User: How does this 94-residue minibinder sit on the nucleoid-associated protein JW886_01500 from Lactobacillales?

Target: MMNMQSMMKQAQKLQKQMQASQEEIANTTFVGKSAQDLVTAEFTGERKLTSLTIKSDIIDPEDPDTLQDLVADAVNDALTQIEKITEQKMGKFSKGLPF

Starting design: SEEDEELRRLLRELLRAVRAFYEAQAAGRDERGARRDIRRALRALAEHVADHSDPEDAEKFFDDLMPFLPDELFGPEVRRLMRRVLRRLRRRRR

Co-folded model of the target and the binder:
């Protein structure tokens, strides 16, 4: 049976592993896309937009709503990817305590 | 023992709260709730150790713990809490 200090060291090790996984995610590029790749958004895992690409075919001053929807779709796709990978990586740590 | 099982439970609660903090960060959600849960779990852990260990062993445990509480995760209030616990333990040793 583990003593108190050994249990705490194992918990600290797991916390450091979670922190390292978060840093890995923060340094990853995530690419979100609208339908037909008309809009592409690139984010870091820190939720910073680093690139937004819009195909000229969808740029129409008479119809700004379509462009707005496609941009939102691409942005939200990238942000959802960040959230999902974080949940996946952090999920394995809930099983990581040896006690 | 019942004390060991409670220690395990408190450590699991702390790690669950830390996980929730990182998940809130990734979602762009407010982190204040997760920080509050971390502080509550760490306070409960600190009180359990202080109540169920010899004062010398408990003081050594907290002295070993203090350098590993990063402010970005735990906040400065956690360090103030730990200092209060250490002062209480040192008074009991006298």
């Amino acid at each position: 049976m583990m003593n108190m200090q050994s249990m705490m060291k194992q918990a600290q090790k797991l916390q450091k592993q979670m922190q390292a996984s978060q840093e890995e995610i923060a340094n990853t590029t995530f690419v979100g896309k609208s339908a037909q790749d008309l809009v592409t958004a690139e984010f870091t895992g820190e939720r910073k937009l680093t690139s937004l690409t819009i195909k000229s075919d969808i740029i129409d001053p008479e119809d700004p709503d379509t462009l707005q929807d496609l941009v939102a779709d691409a942005v939200n796709d990238a942000l959802t990817q960040i959230e999902k990978i974080t949940e996946q990586k952090m999920g394995k740590f809930s099983k990581g305590l040896p006690f | 023992s019942e004390e060991d099982e409670e220690l395990r439970r408190l450590l699991r609660e702390l790690l669950r709260a830390v996980r929730a903090f990182y998940e809130a960060q990734a979602a762009g959600r407010d982190e204040r709730g997760a920080r509050r849960d971390i502080r509550r779990a760490l306070r409960a852990l600190a009180e359990h150790v202080a109540d169920h260990s010899d004062p010398e062993d408990a003081e050594k445990f907290f002295d070993d713990l203090m350098p590993f509480l990063p402010d970005e995760l735990f906040g400065p209030e956690v360090r103030r809490l730990m200092r209060r616990v250490l002062r209480r333990l040192r008074r009991r040793r006298r």

Advisor: The binder's first helix runs along the target's Met7, Met18 and Met90, reaching its Arg47 and terminal Phe99. The third helix covers target Met4, Met8 and Gln12. All structures and outcomes here are computed, and none is confirmed by experiment.

User: The first step puts leucine in place of binder Arg8, serine of Ala27, methionine of Glu72 and phenylalanine of Leu73. Arg8 touches target Met7 and Phe99, and Ala27 meets Arg47 and Glu83; the fourth-helix pair contributes little contact. How is the bound state affected?

Advisor: It is predicted to be destabilised. No reliable pose emerges, so the cause is unclear.

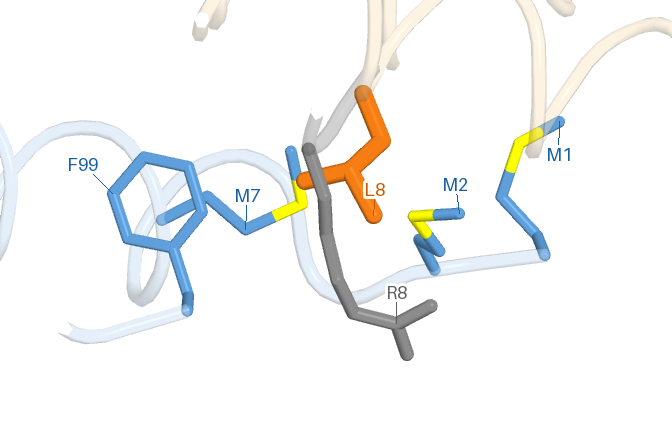
Leucine in place of Arg8 near target Met7 and Phe99, with the old side chain gray, the new orange and the target blue. Dashes in these pictures mark polar contacts in a single prediction; the discussion ignores those that don't recur across predictions.

User: Is phenylalanine in place of first-helix Arg12, which hydrogen-bonds to target Phe99's backbone, affinity-enhancing or affinity-reducing?

Advisor: Expected to be neither. The ring rests on target Gly96 and Leu97, perhaps offsetting the lost bond.

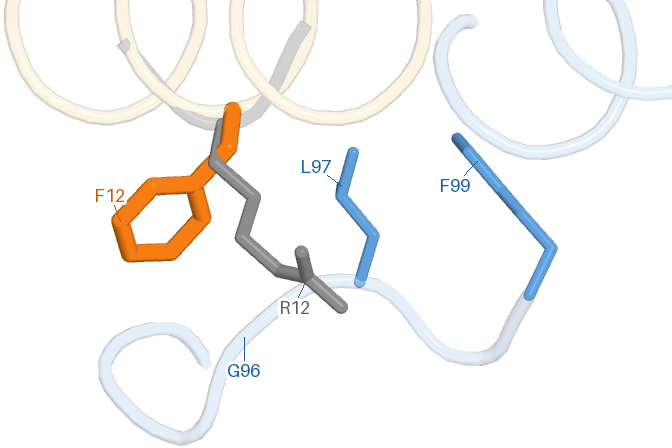
Phenylalanine in place of Arg12, near target Gly96, Leu97 and Phe99.

User: Take glutamine in place of Tyr22, aspartate of Ala27, and tyrosine of both Gly28 and Arg29 in the following loop. Tyr22 covers target Met18, Gln19, Gln22 and Met90; the others lie by Arg47 or Glu83, Arg29 forming a salt bridge. Gain, loss or no change?

Advisor: A large predicted loss, with no dependable pose. Removing both the ring and the salt bridge may contribute.

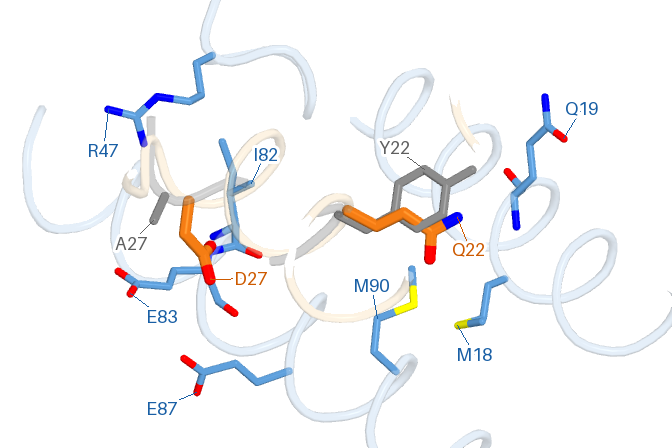
Glutamine in place of Tyr22 and aspartate of Ala27, overlaid on the earlier pose near target Met18, Arg47 and Glu83.

User: Does lysine in place of Arg12, the partner of target Phe99, make a stronger binder?

Advisor: An equivalent one is predicted. Lysine only grazes target Leu97, while binder Arg8 takes over the backbone bond, suggesting that Arg12 is replaceable.

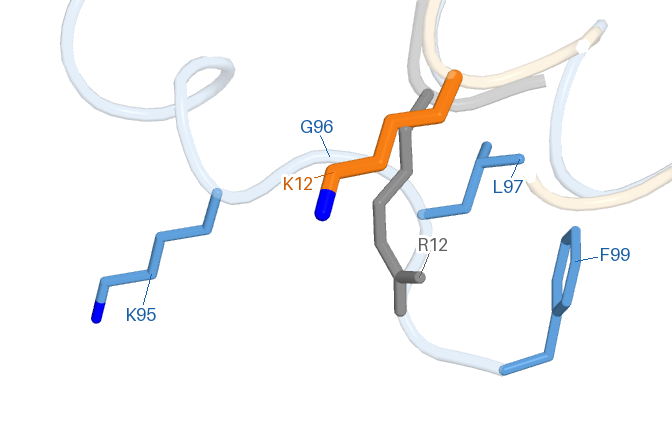
Lysine in place of Arg12, near target Leu97 and Phe99.

User: Consider tyrosine in place of Leu7, Leu11 and Ala26, and phenylalanine of Leu15. These first-helix leucines cover target Met4, Met7, Met18 and Phe99 between them, and Ala26 meets Arg47 and Thr86. What happens to the bound state?

Advisor: It is greatly destabilised in the model, with no trustworthy placement. So many rings may overcrowd this face.

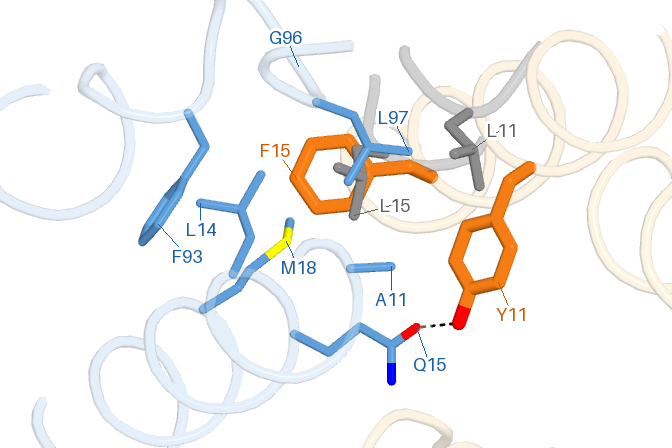
Phenylalanine in place of Leu15 and tyrosine of Leu11, near target Ala11, Met18 and Leu97.

User: What about tryptophan in place of Leu7, glutamine of Leu15, glutamate of Leu65 and arginine of Phe68? They touch target Met7, Met18, Met8 and Gln12 respectively. Enhancing or reducing?

Advisor: Expected to be strongly reducing, and the pose is uncertain. Polar side chains probably suit the oily methionine surface poorly.

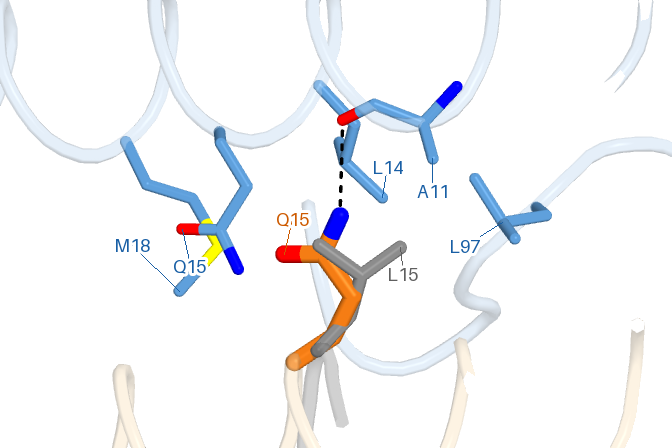
Glutamine in place of Leu15, near target Ala11, Met18 and Leu97.

User: Take leucine in place of Arg8, aspartate of Glu23, glutamine of Lys60 and phenylalanine of Leu65. Arg8 contacts target Met7 and Phe99, Glu23 brushes Glu87, Lys60 brushes Gln5, and Leu65 meets Met8. Gain or loss?

Advisor: A large computed loss. Without a credible pose, no single mutation can be blamed.

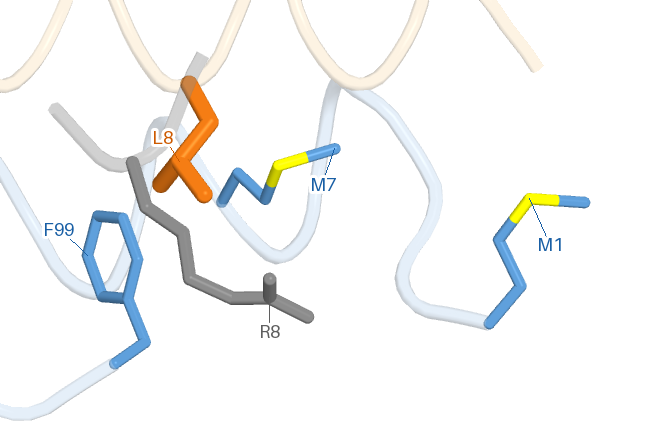
Leucine in place of Arg8, near target Met1, Met7 and Phe99.

User: Do asparagine in place of Arg8, tryptophan of Leu15, alanine of second-helix Val49 and arginine of Phe68 give a stronger partner? The originals touch target Phe99, Met18, Met4 and Gln12 respectively.

Advisor: A far weaker one is predicted, with no settled pose. Tryptophan may be too bulky, but its effect is not isolated.

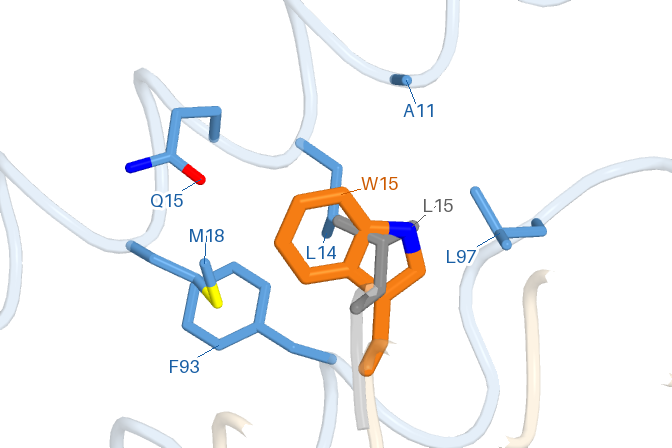
Tryptophan in place of Leu15, near target Ala11, Met18 and Phe93.

User: How does glutamate in place of third-helix Lys60, which skims target Gln5, affect the bound state?

Advisor: The prediction is destabilisation. Glutamate packs against Gln5, but binder Val18 loses target Met18 and binder Val49 loses Met4, so the cost may lie elsewhere.

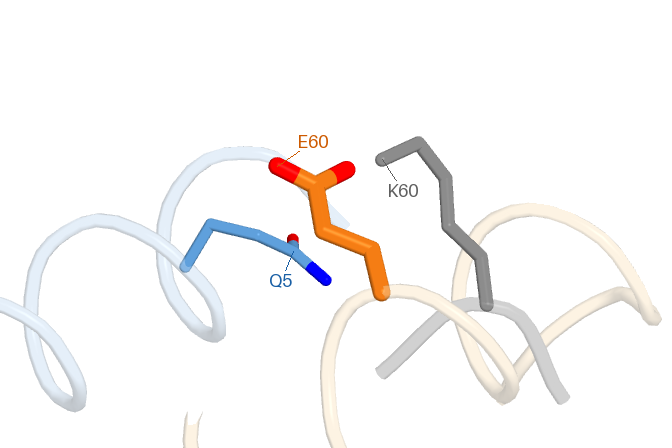
Glutamate in place of Lys60, near target Gln5.

User: Is aspartate in place of first-helix Glu23, lightly touching target Thr86, Glu87 and Met90, enhancing or reducing?

Advisor: Expected to be reducing. The shorter side chain makes no lasting contact, and binder Ala26 and Ala27 lose packing, suggesting this end of the helix loosens.

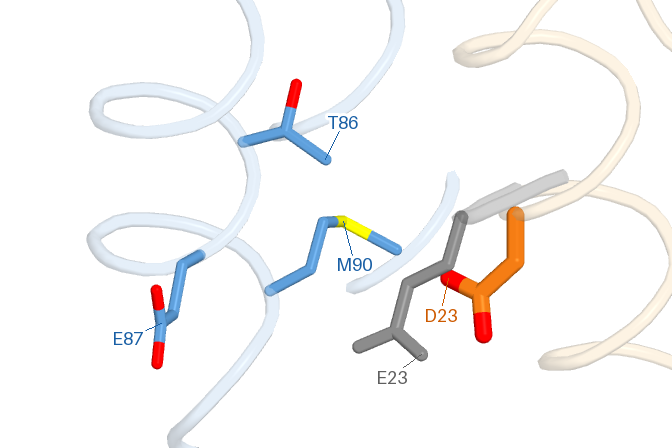
Aspartate in place of Glu23, near target Thr86, Glu87 and Met90.

User: Gain, loss or no change from methionine in place of Arg8, beside target Met7 and Phe99?

Advisor: A predicted loss. Methionine keeps both contacts and adds target Met2, though binder Val18 and Val49 lose theirs. Arginine's charge may matter near the target's carboxyl terminus.

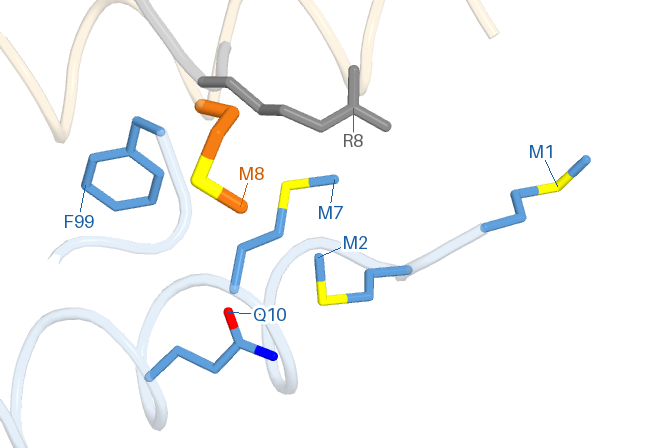
Methionine in place of Arg8, near target Met2, Met7 and Phe99.

User: Consider alanine in place of Glu23, valine of Ala27, glycine of loop residue Ser53 and arginine of Leu65. The originals lie by target Glu87, Arg47, Met4 and Met8 respectively. Is that a stronger partner?

Advisor: A weaker one, as modelled. Val27 keeps the backbone bond to target Arg47, but Arg65 leaves Met8 and binder Arg29 loses its bridge to Glu83. Either loss could contribute.

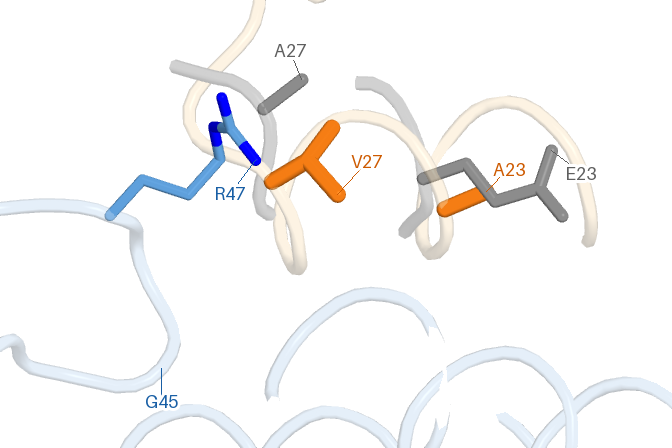
Valine in place of Ala27 and alanine of Glu23 near target Gly45 and Arg47, with the old binder overlaid on the new pose.

User: Take phenylalanine in place of Tyr22, alanine of Glu23, arginine of Ala27 and alanine of fourth-helix Leu81. The first three meet target Met18, Glu87 and Arg47 respectively; Leu81 has no regular partner. How does the bound state fare?

Advisor: It is predicted to be greatly destabilised, leaving no reliable pose. Losing tyrosine's hydroxyl or leucine's support for the fold might matter.

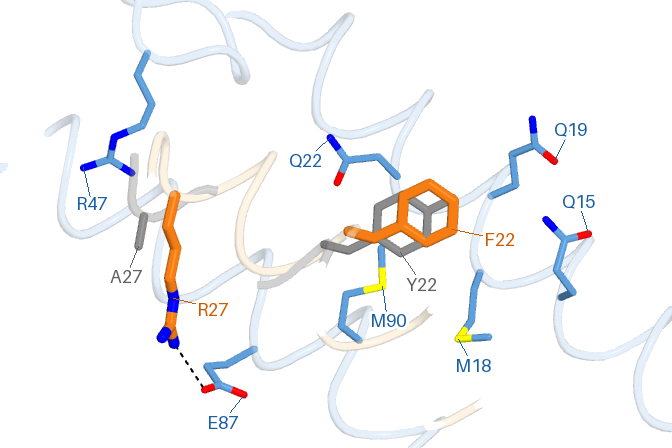
Phenylalanine in place of Tyr22 and arginine of Ala27, near target Gln15, Met18 and Arg47.

User: Is methionine in place of third-helix Phe68, which rests on target Gln12, enhancing or reducing?

Advisor: Expected to be enhancing, and this becomes the best design so far. Methionine reaches target Met8, Ala11, Gln12 and Gln15, probably because a flexible chain follows the helix surface better than a rigid ring.

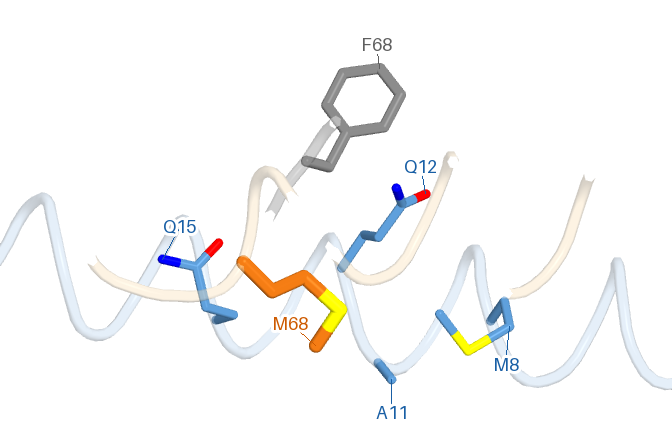
Methionine in place of Phe68 near target Met8, Ala11, Gln12 and Gln15, with the old binder overlaid on the new pose.

User: From that design, gain or loss with proline in place of Leu11, which contacts target Met7 and Phe99?

Advisor: A large predicted loss. Proline touches target Met4, Met8 and Phe99, but binder Asp4 and Leu7 also come off Met7. Lacking a backbone hydrogen-bond donor, it probably distorts the first helix.

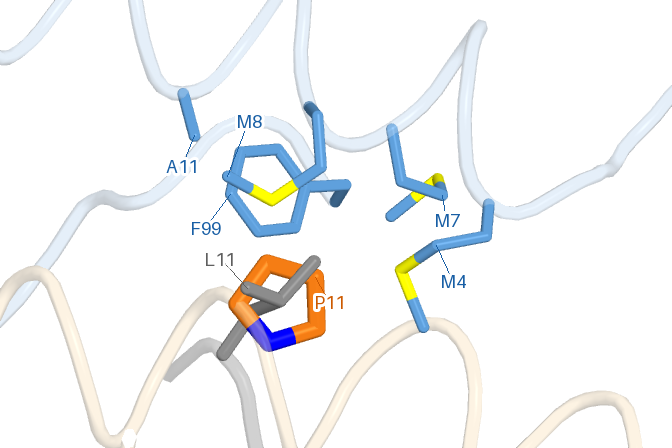
Proline in place of Leu11, near target Met4, Met7, Met8 and Phe99.

User: Does alanine in place of first-helix Arg19, now against target Met18, Met90 and Phe93, give a stronger partner?

Advisor: Yes, by prediction, and it is carried forward. Alanine touches target Met18, Phe93 and Ser94, and binder Arg16 reaches Ser94 too. A small, uncharged residue may sit more comfortably against this hydrophobic patch.

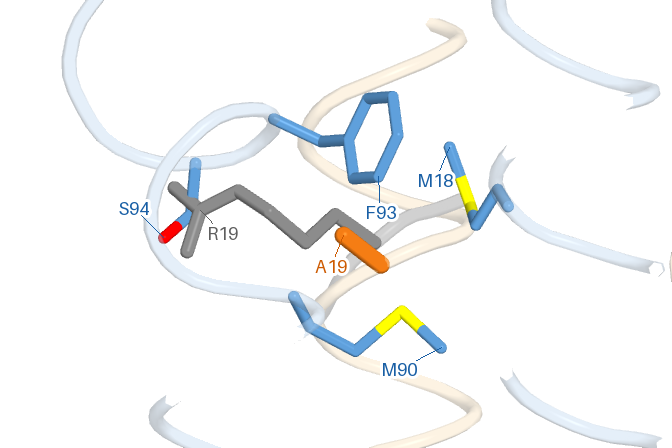
Alanine in place of Arg19, near target Met18, Met90, Phe93 and Ser94.

User: How does alanine in place of Lys60, now resting on target Gln5, affect the bound state?

Advisor: It is essentially unaltered in the model, so Lys60 stays. The contact disappears, suggesting lysine adds little.

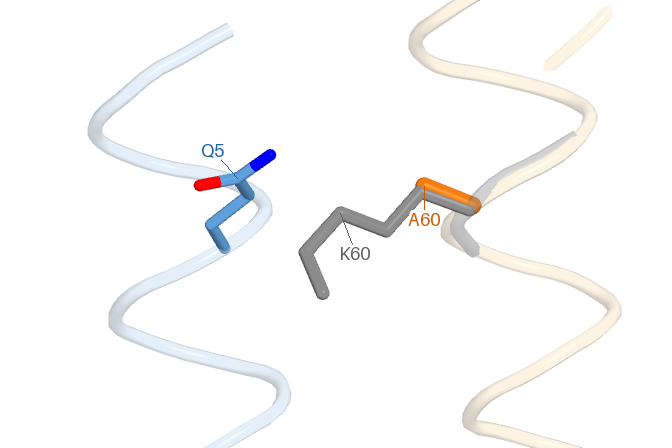
Alanine in place of Lys60, near target Gln5.

User: Consider serine in place of Ala27 and Asp30, phenylalanine of Met68 and alanine of Leu89. Ala27 meets target Glu83, and Met68 meets Ala11, Gln12 and Gln15. Asp30, in a loop, and Leu89, in the fourth helix, lack steady partners. Enhancing or reducing?

Advisor: Expected to be strongly reducing. Phe68 keeps those contacts, but binder Ala26 loses its bond to target Arg47 and binder Arg12 its packing on Phe99. Restoring the ring may contribute, though the contacts leave the size of the drop unexplained.

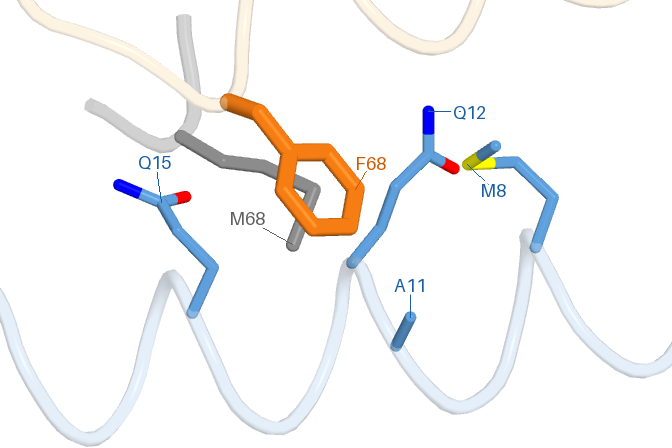
Phenylalanine in place of Met68, near target Met8, Ala11, Gln12 and Gln15.

User: Take lysine in place of Gln25, arginine of Ala27, glutamate of Lys60 and phenylalanine of fourth-helix Met82. Gln25 grazes target Gln22 and Arg47, Ala27 meets Glu83, Lys60 meets Gln5, and Met82 has no steady partner. Gain or loss?

Advisor: A predicted gain, and all are kept. Lys25 packs on target Gln22, Arg27 rests on Thr86 and forms a salt bridge with Glu87, and Glu60 hydrogen-bonds to Gln5. Phe82 stays off the interface. The polar pairings may help, but credit cannot be assigned: Glu60 alone did worse earlier, as did another combination containing Arg27.

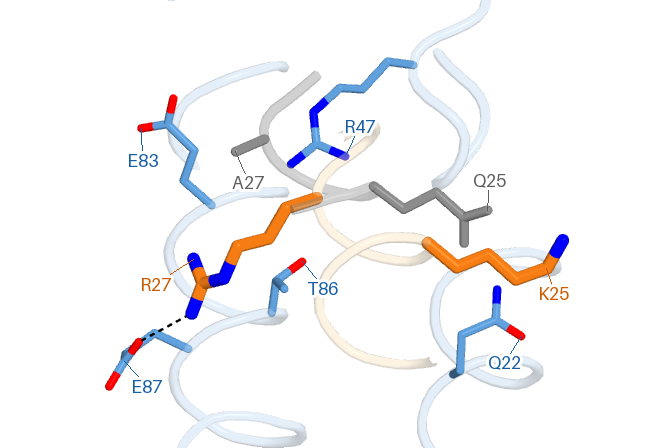
Arginine in place of Ala27 and lysine of Gln25, near target Gln22, Arg47, Thr86 and Glu87.

User: Which design is best overall, and what does this target want?

Advisor: That last one, carrying Ala19, Lys25, Arg27, Glu60, Met68 and Phe82. It has a confidently modelled interface and is predicted to bind far better than the start.

Final design: SEEDEELRRLLRELLRAVAAFYEAKARGRDERGARRDIRRALRALAEHVADHSDPEDAEEFFDDLMPMLPDELFGPEVRRLFRRVLRRLRRRRR

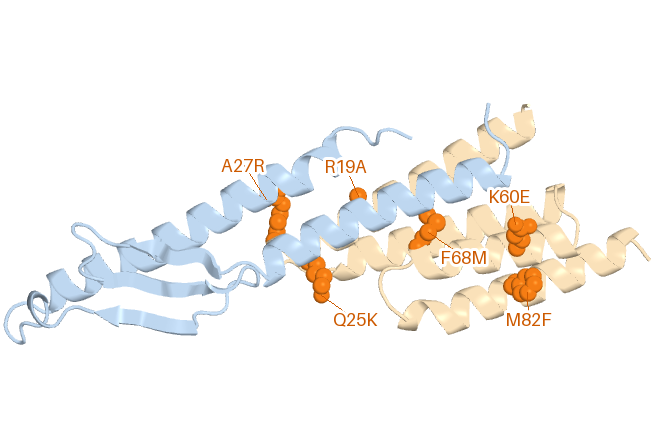
The final complex, with the target pale blue, the binder pale orange and the changed side chains as orange spheres.

The predictions favor a hydrophobic face against the target's methionines: binder Leu7, Leu11, Leu15 and Val18 along Met4, Met7, Met18 and Phe99, with binder Phe61 and Leu65 over Met8. They favor flexible methionine at binder position 68, small alanine at 19, and arginine at 8 near the target's tail. Binder Tyr22 packs on target Met18 and hydrogen-bonds to Gln15, while binder Ala26's backbone holds Arg47.

At the rim, the favored combination pairs binder Arg27 with target Glu87 and binder Glu60 with Gln5, and position 12 appears tolerant. The predictions disfavor proline at 11, aspartate at 23, and combinations that put bulky rings or polar groups in place of the interface leucines.